Editing a nanobody against a YD repeat-containing protein

Target, a YD repeat-containing protein from Actinomycetes (possibly one domain of it): MEYRWRYQDEQGREVDTSGSDTFADQVDAEDWLSAHWPELRAAGVASVTLLHNESEVYGPMSLSPAD

Starting nanobody, numbered sequentially along the chain: EVQLVESGGGLVQPGGSLRLSCAASGFTISSNYSIHWVRRAPGKGEELVARIFPSVGSTYYADSVKGRFTISADISKNTAYLQMNSLRVEDTAVYYCARGFLFAGIGGYIGDLDHWGQGTLVTVSS

A model of the two together, with the target as the first chain:
């Protein structure tokens, strides 16, 4: 039972970042994202989708500030 | 400019209820920002009470308030709310509304919250 992020670039293509992590619960995944989103953007990730056992929980959610 | 304005604080007896409001301007709460309620009790540091990420519907609650407090958002009014039920004396604090990018502030990093309101006082006393 694991959570993980699916990453997509600006064209919607899935991006594979090295060191993909899985998380035991949703809060840990969300906390990790808050700490690491700048690195994800630098690697070409434009949006993220939260998966739980490969089912979408929510997303895609943009890593670019709206305003 | 980004602004957050809290309201709804007051004096209430133990076991009572209050609803706090956080009116946002200068950004849309349905964007990729989260809205947090943080409280500061006398003689204590800041405690994250609840967080909502309205665009995806994600919520978080501190263990101290689970089952008693409910965070919500009305996107049409650009406003977040904290419904506080079964209030206890230890809930007495100044309650702040704050904004973070994505899930900033989770895990205790409230310094990553980039905009704060002025706070609203909640006093729970018999």
């Amino acid at each position: 039972m694991e959570y993980r992020w699916r990453y997509q670039d600006e064209q919607g293509r899935e991006v594979d970042t090295s060191g993909s992590d899985t998380f035991a619960d949703q809060v840990d995944a969300e906390d990790w994202l808050s700490a690491h989103w700048p690195e994800l953007r630098a690697a070409g990730v434009a949006s993220v989708t939260l998966l739980h056992n490969e089912s979408e929980v929510y997303g895609p959610m943009s890593l670019s500030p709206a305003d | 400019e980004v602004q957050l304005v809290e309201s709804g604080g007051g004096l209430v007896q133990p076991g009572g209820s209050l609803r706090l409001s956080c009116a946002a301007s200068g950004f849309t709460i349905s964007s990729n920002y989260s809205i947090h309620w943080v409280r500061r009790a006398p003689g204590k540091g800041e405690e994250l009470v609840a967080r909502i990420f309205p665009s995806v519907g994600s919520t978080y609650y501190a263990d101290s308030v689970k089952g008693r407090f409910t965070i919500s958002a009305d996107i049409s009014k650009n406003t977040a709310y904290l419904q506080m039920n079964s209030l206890r004396v230890e809930d007495t604090a100044v309650y702040y509304c704050a904004r973070g990018f994505l899930f900033a502030g989770i895990g205790g990093y409230i310094g990553d919250l980039d905009h704060w309101g002025q706070g609203t006082l909640v006093t729970v006393s018999s």

All structures and outcomes below were computed by a prediction model, not measured, and real binding may differ.

Mutant 1. The T28→S mutant, set against the starting nanobody, was predicted to bind about equally well. Neither threonine nor the smaller serine made lasting contact with the target from this CDR1 position. The starting design remained the parent sequence, the base for further edits.

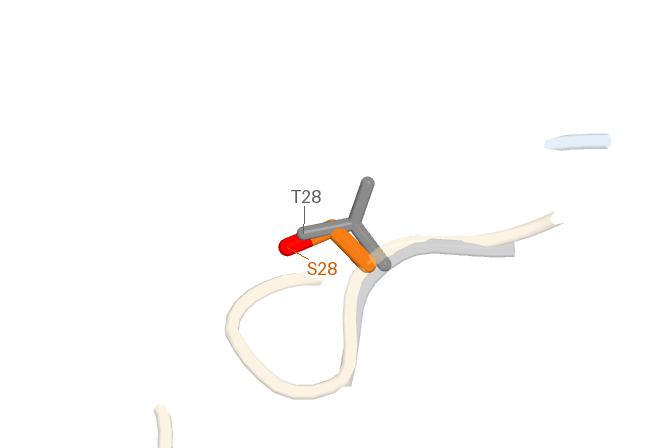
The binder's T28→S edit, with the old side chain gray and the new one orange; target residues, blue in close-ups, are too distant to appear. Each close-up shows one of several predicted models, with close polar atoms joined by dashes; the description keeps to bonds found in a majority of the models.

Mutant 2. The model suggested that Y109→N left affinity roughly where it was. Neither side chain engaged the target from this CDR3 position, and although binder I106 stopped resting against target E30, that carried no evident cost. The edit was not kept.

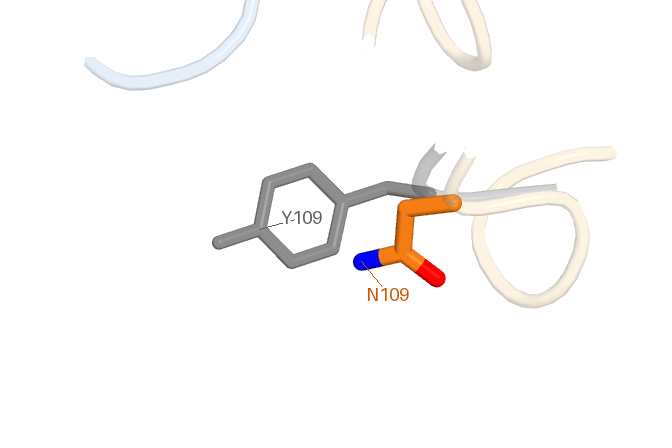
The binder's Y109→N edit, with no target residue near enough to draw.

Mutant 3. For I106→Q, the computed verdict was beneficial. In CDR3, isoleucine had lain against target V27, E30 and D31, whereas glutamine hydrogen-bonded to D31. A polar amide probably suited this acidic stretch of helix better than a hydrocarbon did. The gain came even though binder R51 lost its salt bridge to target E30, and binder S58 and A104 lost hydrogen bonds to target E30 and S34, respectively. This mutant became the parent sequence.

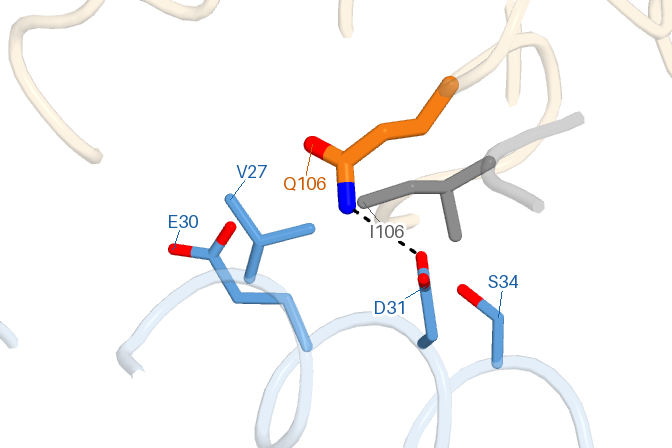
The binder's I106→Q edit beside target V27, E30, D31 and S34.

Mutant 4. With S55→N and Q106→I, the nanobody was a weaker predicted binder than the parent sequence. In CDR2, serine had grazed target Y58 and M61, while asparagine found no stable partner. Isoleucine replaced the hydrogen bond to target D31 with simple packing. Binder R51 and S58 regained their bonds to target E30, but binder L102 and F103 lost some packing. Undoing the previous gain plausibly contributed, though the edits were not separated. Both were dropped.

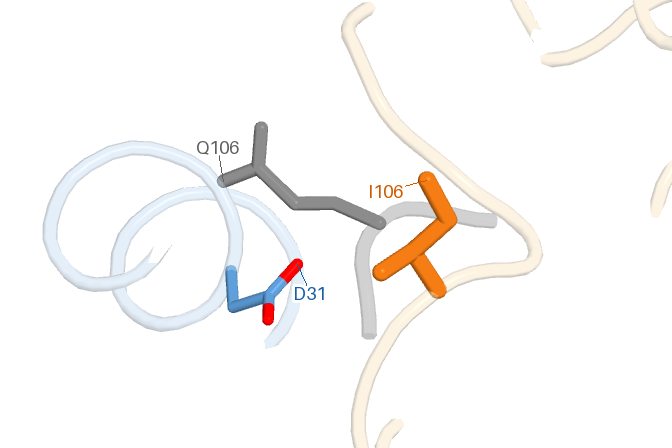
The Q106→I edit beside target D31, with the old binder laid onto the new pose.

Mutant 5. The model suggested that F103→L left affinity far lower than before. This CDR3 phenylalanine had nestled among target E30, L33, Y58 and M61, its backbone hydrogen-bonded to target S34. With leucine, the nanobody could not be placed reliably. Since leucine is also hydrophobic, the site seemed to need the ring's particular size and flat shape. F103 stayed.

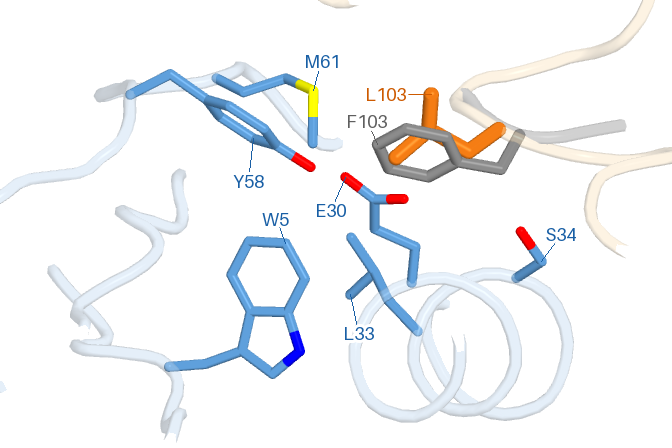
The binder's F103→L edit among target W5, E30, L33, S34, Y58 and M61.

Mutant 6. The prediction judged I110→L inconsequential. Neither isomer held a contact with the target from this part of CDR3, and the parent sequence stood.

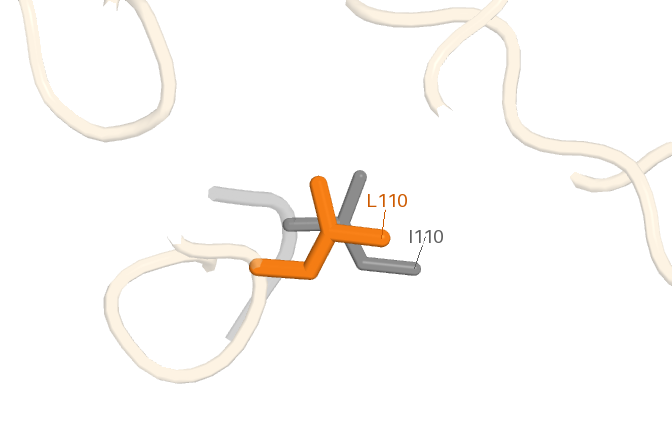
The binder's I110→L edit, with no target residue within drawing range.

Mutant 7. The mutant carrying N32→P and F103→P was expected to bind far more weakly than the parent sequence. Binder N32, in CDR1, had touched target M61 and S62 and hydrogen-bonded to the backbone of target S62 and S64. Proline offers neither that amide nor the aromatic ring of F103, and it constrains the backbone. No trustworthy complex emerged, and both edits were discarded.

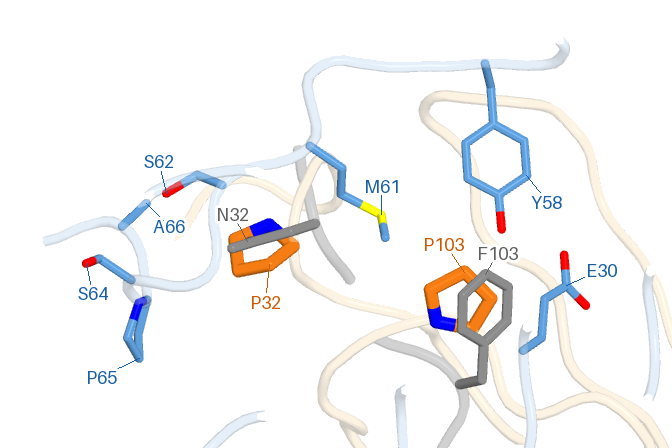
The binder's N32→P and F103→P edits with target E30, Y58, M61, S62 and S64.

Mutant 8. According to the model, F27→P lowered affinity. The CDR1 phenylalanine had only brushed target A66, and proline sat more firmly against it, so the contacts did not explain the decline. Proline may have disturbed the loop's own shape. The edit was not carried forward.

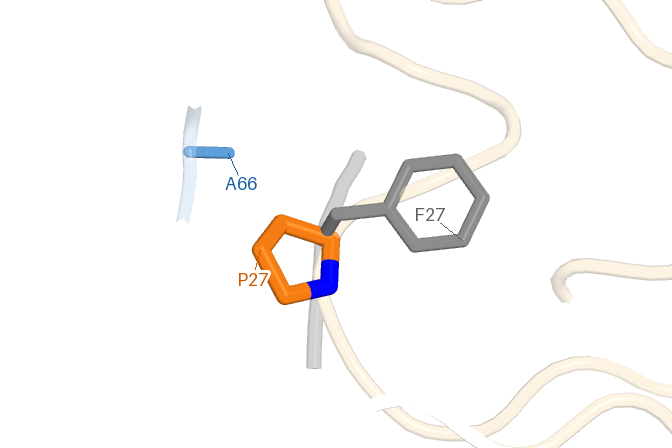
The binder's F27→P edit next to target A66.

Mutant 9. For L102→V with F103→S, the computed verdict was severely detrimental. Binder L102 had fitted against a hydrophobic patch formed by target L33, W37, M61 and L63. Both edits shrank CDR3 side chains, and the binding mode became uncertain. Losing the F103 ring might alone have accounted for this, leaving valine's effect unknown. Neither edit was kept.

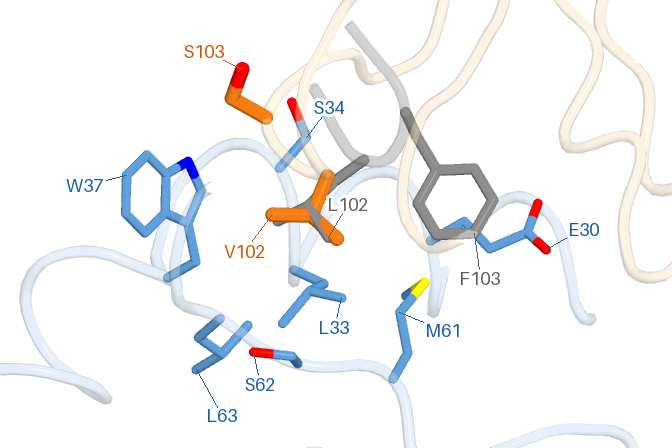
The binder's L102→V and F103→S edits with target E30, L33, S34, W37, M61 and L63.

Mutant 10. Set against the parent sequence, the G26→L and F103→Y mutant was a much weaker predicted binder. Binder G26, in CDR1, had only skimmed target D67, and the mutant had no dependable placement. Tyrosine preserves the ring at 103 but adds a hydroxyl, which may have fitted poorly among mostly nonpolar neighbours. Replacing the flexible glycine could also have hurt. Both edits were set aside.

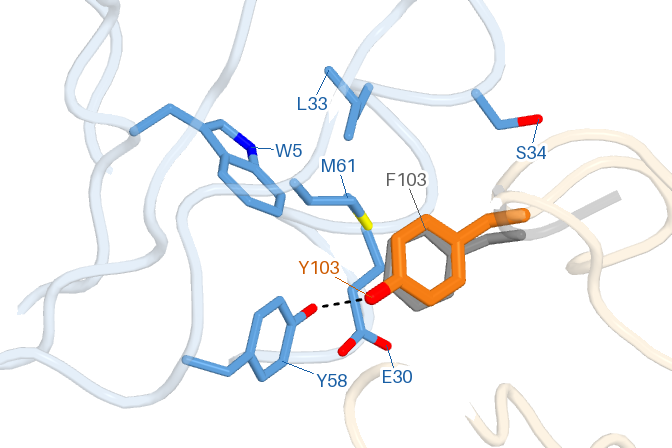
The binder's F103→Y edit among target W5, E30, L33, S34, Y58 and M61.

Mutant 11. The model suggested that F101→L with F103→M left affinity far lower. Binder F101 had lain against target W37, L63, S64 and P65. Both replacements were hydrophobic, yet no convincing complex was found, again hinting that greasiness could not substitute for shape. The share due to F101→L was unresolved, and the parent sequence was unchanged.

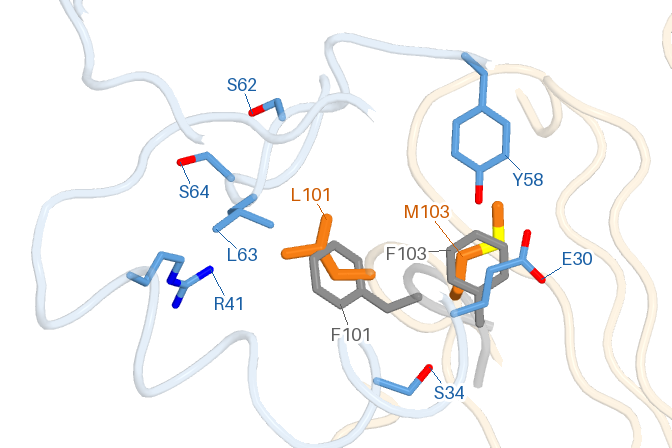
The binder's F101→L and F103→M edits with target E30, S34, Y58, L63 and S64.

Mutant 12. The prediction judged R51→N with S55→L beneficial. Binder R51 had no persistent target contact in the parent sequence, and neither did asparagine. Also in CDR2, leucine at 55 settled against target M61, which serine had scarcely reached. Added hydrophobic contact was a plausible cause, although neither edit was tested alone. Both entered the parent sequence.

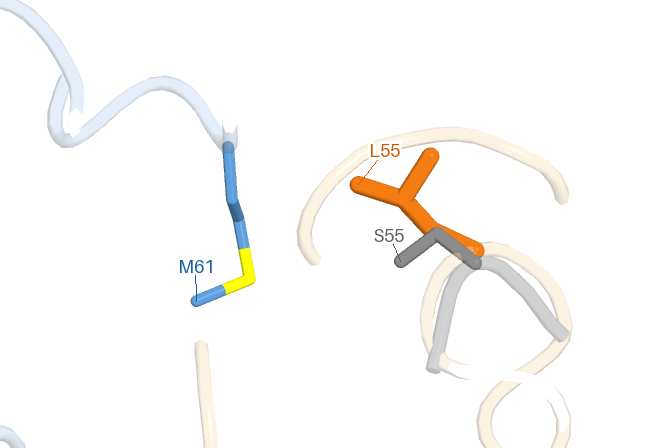
The binder's S55→L edit next to target M61.

Mutant 13. The V56→Y and R99→K mutant was modelled as a far weaker binder than the parent sequence. Binder V56, in CDR2, had leaned on target Y58, while binder R99, in CDR3, had lightly touched target A66. The new complex was too uncertain to interpret. Tyrosine may have crowded the target, or lysine may have supported CDR3 less well. Neither was adopted.

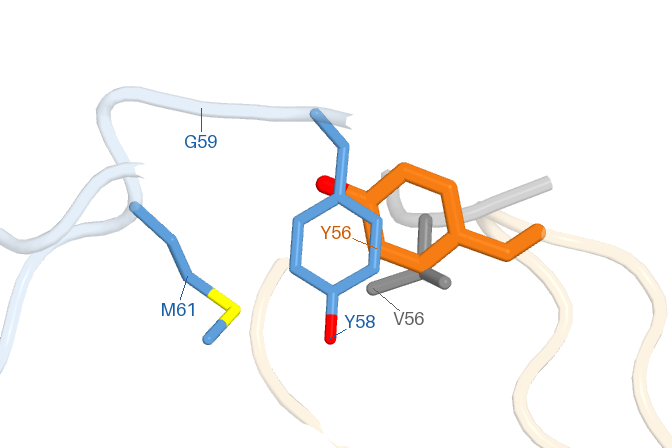
The binder's V56→Y edit beside target Y58, G59 and M61.

Mutant 14. The model put affinity lower than before with F53→M and F101→L. Methionine preserved the CDR2 contact with target M61, but leucine at 101 held only target W37 and P65, giving up L63 and S64. Binder L55 also slipped off target M61. New hydrogen bonds from binder N32, S58 and A104 apparently did not make up for the thinner packing. The pair was dropped.

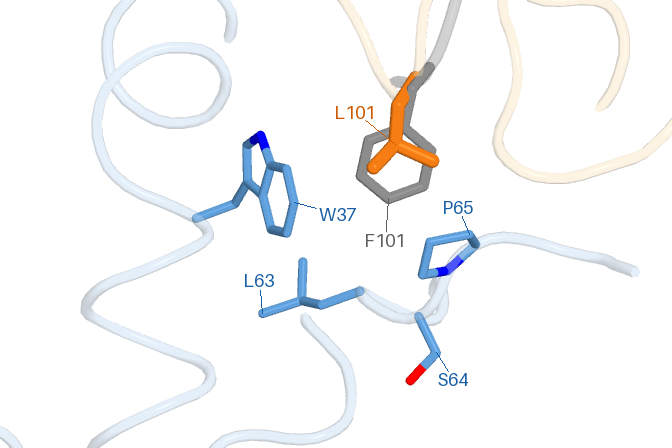
The binder's F101→L edit beside target W37, L63, S64 and P65.

Mutant 15. For N32→L, the computed verdict was strongly detrimental. Asparagine had touched target M61 and bonded to the backbone of target S62 and S64. Leucine is similar in size, but its side chain cannot form hydrogen bonds, which probably explained why the model found no reliable binding mode. N32 was retained.

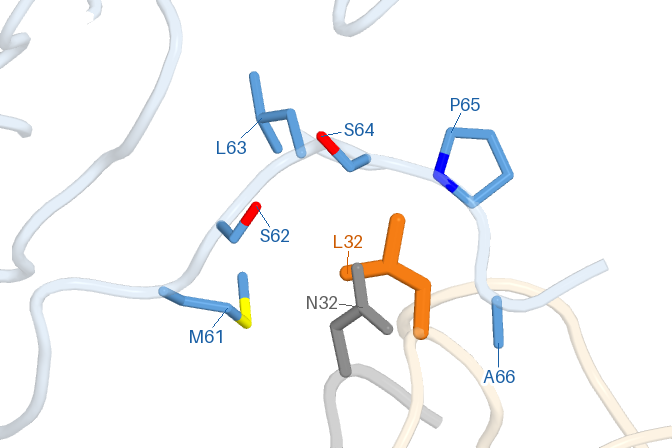
The binder's N32→L edit along target M61 through A66.

Mutant 16. Compared with the parent sequence, the Y33→F and F103→D mutant was predicted to bind far more weakly. Binder Y33, in CDR1, had rested on target P65 and A66 and hydrogen-bonded to the A66 backbone. One edit removed its hydroxyl, and the other put a negative charge at a position that had faced acidic target E30. Either could have contributed, and the mutant's placement was doubtful. Both were rejected.

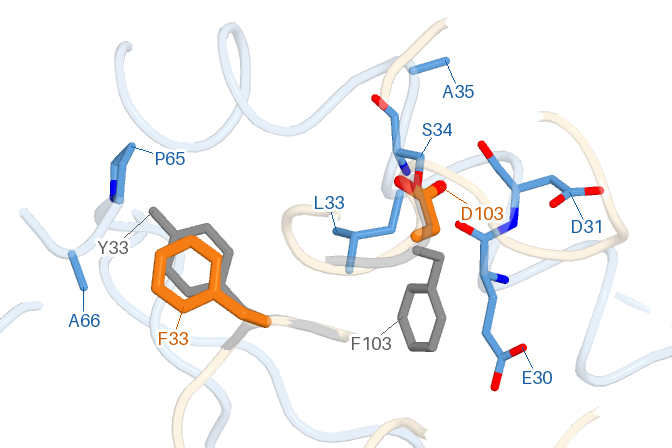
The binder's Y33→F and F103→D edits, laid onto the earlier design's pose, with target E30, D31, L33, S34, P65 and A66.

Mutant 17. The model suggested that S30→N with F53→L left affinity higher than before. Binder position 30 had no firm target contact either way, and leucine at 53 met target M61 as phenylalanine had. Elsewhere, binder Y33 traded its hydrogen bond to target A66 for bonding and packing with target D67, and binder S58 gained a bond to target Q26. Binder L55 and F103 lost contact with target M61 and L33, respectively. The benefit may have come from this wider adjustment, which could not be assigned to either edit. Both joined the parent sequence.

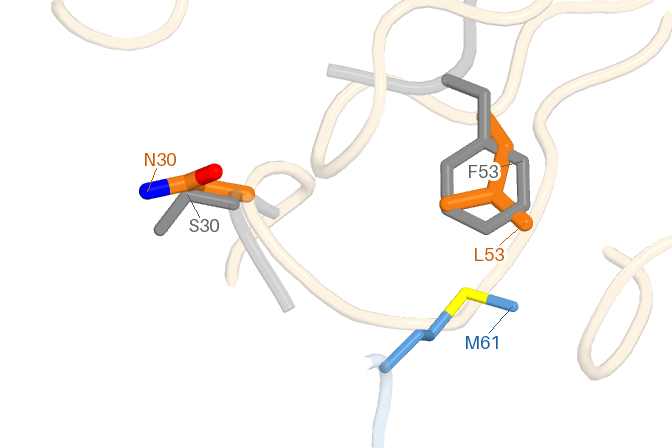
The binder's S30→N and F53→L edits with target M61.

Mutant 18. The prediction judged N32→L with Q106→M severely detrimental. Binder N32 had bonded to the backbone of target S62 and S64, and binder Q106 to target E30 and D31. With both amides replaced by nonpolar groups, no credible complex emerged. N32→L alone had already caused a large loss, so methionine's effect remained unknown. Neither edit was kept.

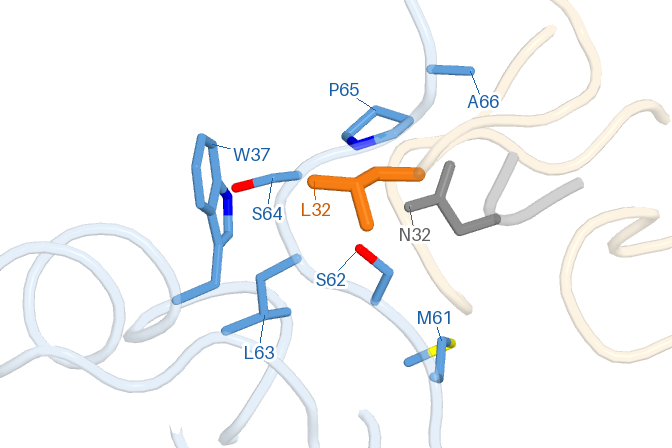
The binder's N32→L edit with target W37 and M61 through A66.

The best design carried S30→N, R51→N, F53→L, S55→L and I106→Q. It was predicted to be far better than the starting nanobody, with a confidently modelled interface.

Final sequence: EVQLVESGGGLVQPGGSLRLSCAASGFTINSNYSIHWVRRAPGKGEELVANILPLVGSTYYADSVKGRFTISADISKNTAYLQMNSLRVEDTAVYYCARGFLFAGQGGYIGDLDHWGQGTLVTVSS

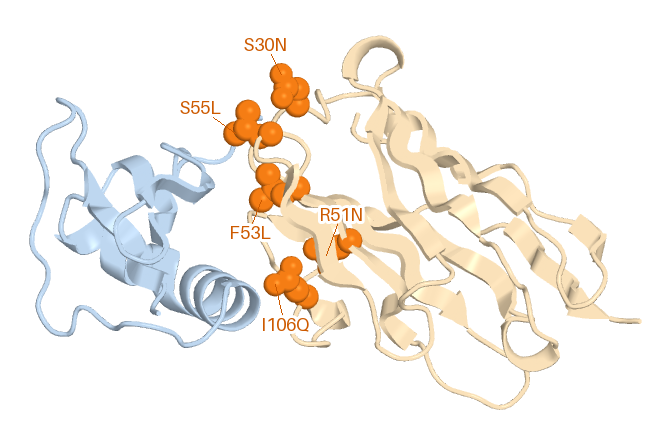
The whole final complex, with the target pale blue, the binder pale orange and side chains that differ from the start as orange spheres.

The predictions favored a hydrophobic CDR3 core, with binder F101 and L102 against target W37 and L63, and phenylalanine at 103. In the final complex, binder F103 lay against target E30, and its backbone and that of A104 bonded to target S34. Every mutant replacing F103 fared far worse, although only leucine was tested alone. In CDR2, the favored design had moderately sized nonpolar side chains, L53 and V56, against the patch formed by target M61 and Y58, while binder Y60 met target V27.

Around that core, the predictions favored polar partners: binder N32 for the backbone of target S62 and S64, and binder Q106 for acidic target E30 and D31. Binder S58 also bonded to target Q26 and E30, while target D67 received a hydrogen bond from binder Y33 and a salt bridge from binder R99. Edits confined to the non-contacting binder positions 28, 109 and 110 made little difference. The predictions argued against replacing F103, putting nonpolar side chains at 32 or 106, or introducing proline at 27 and, less certainly because those edits came in pairs, against shrinking F101 or L102 or enlarging V56.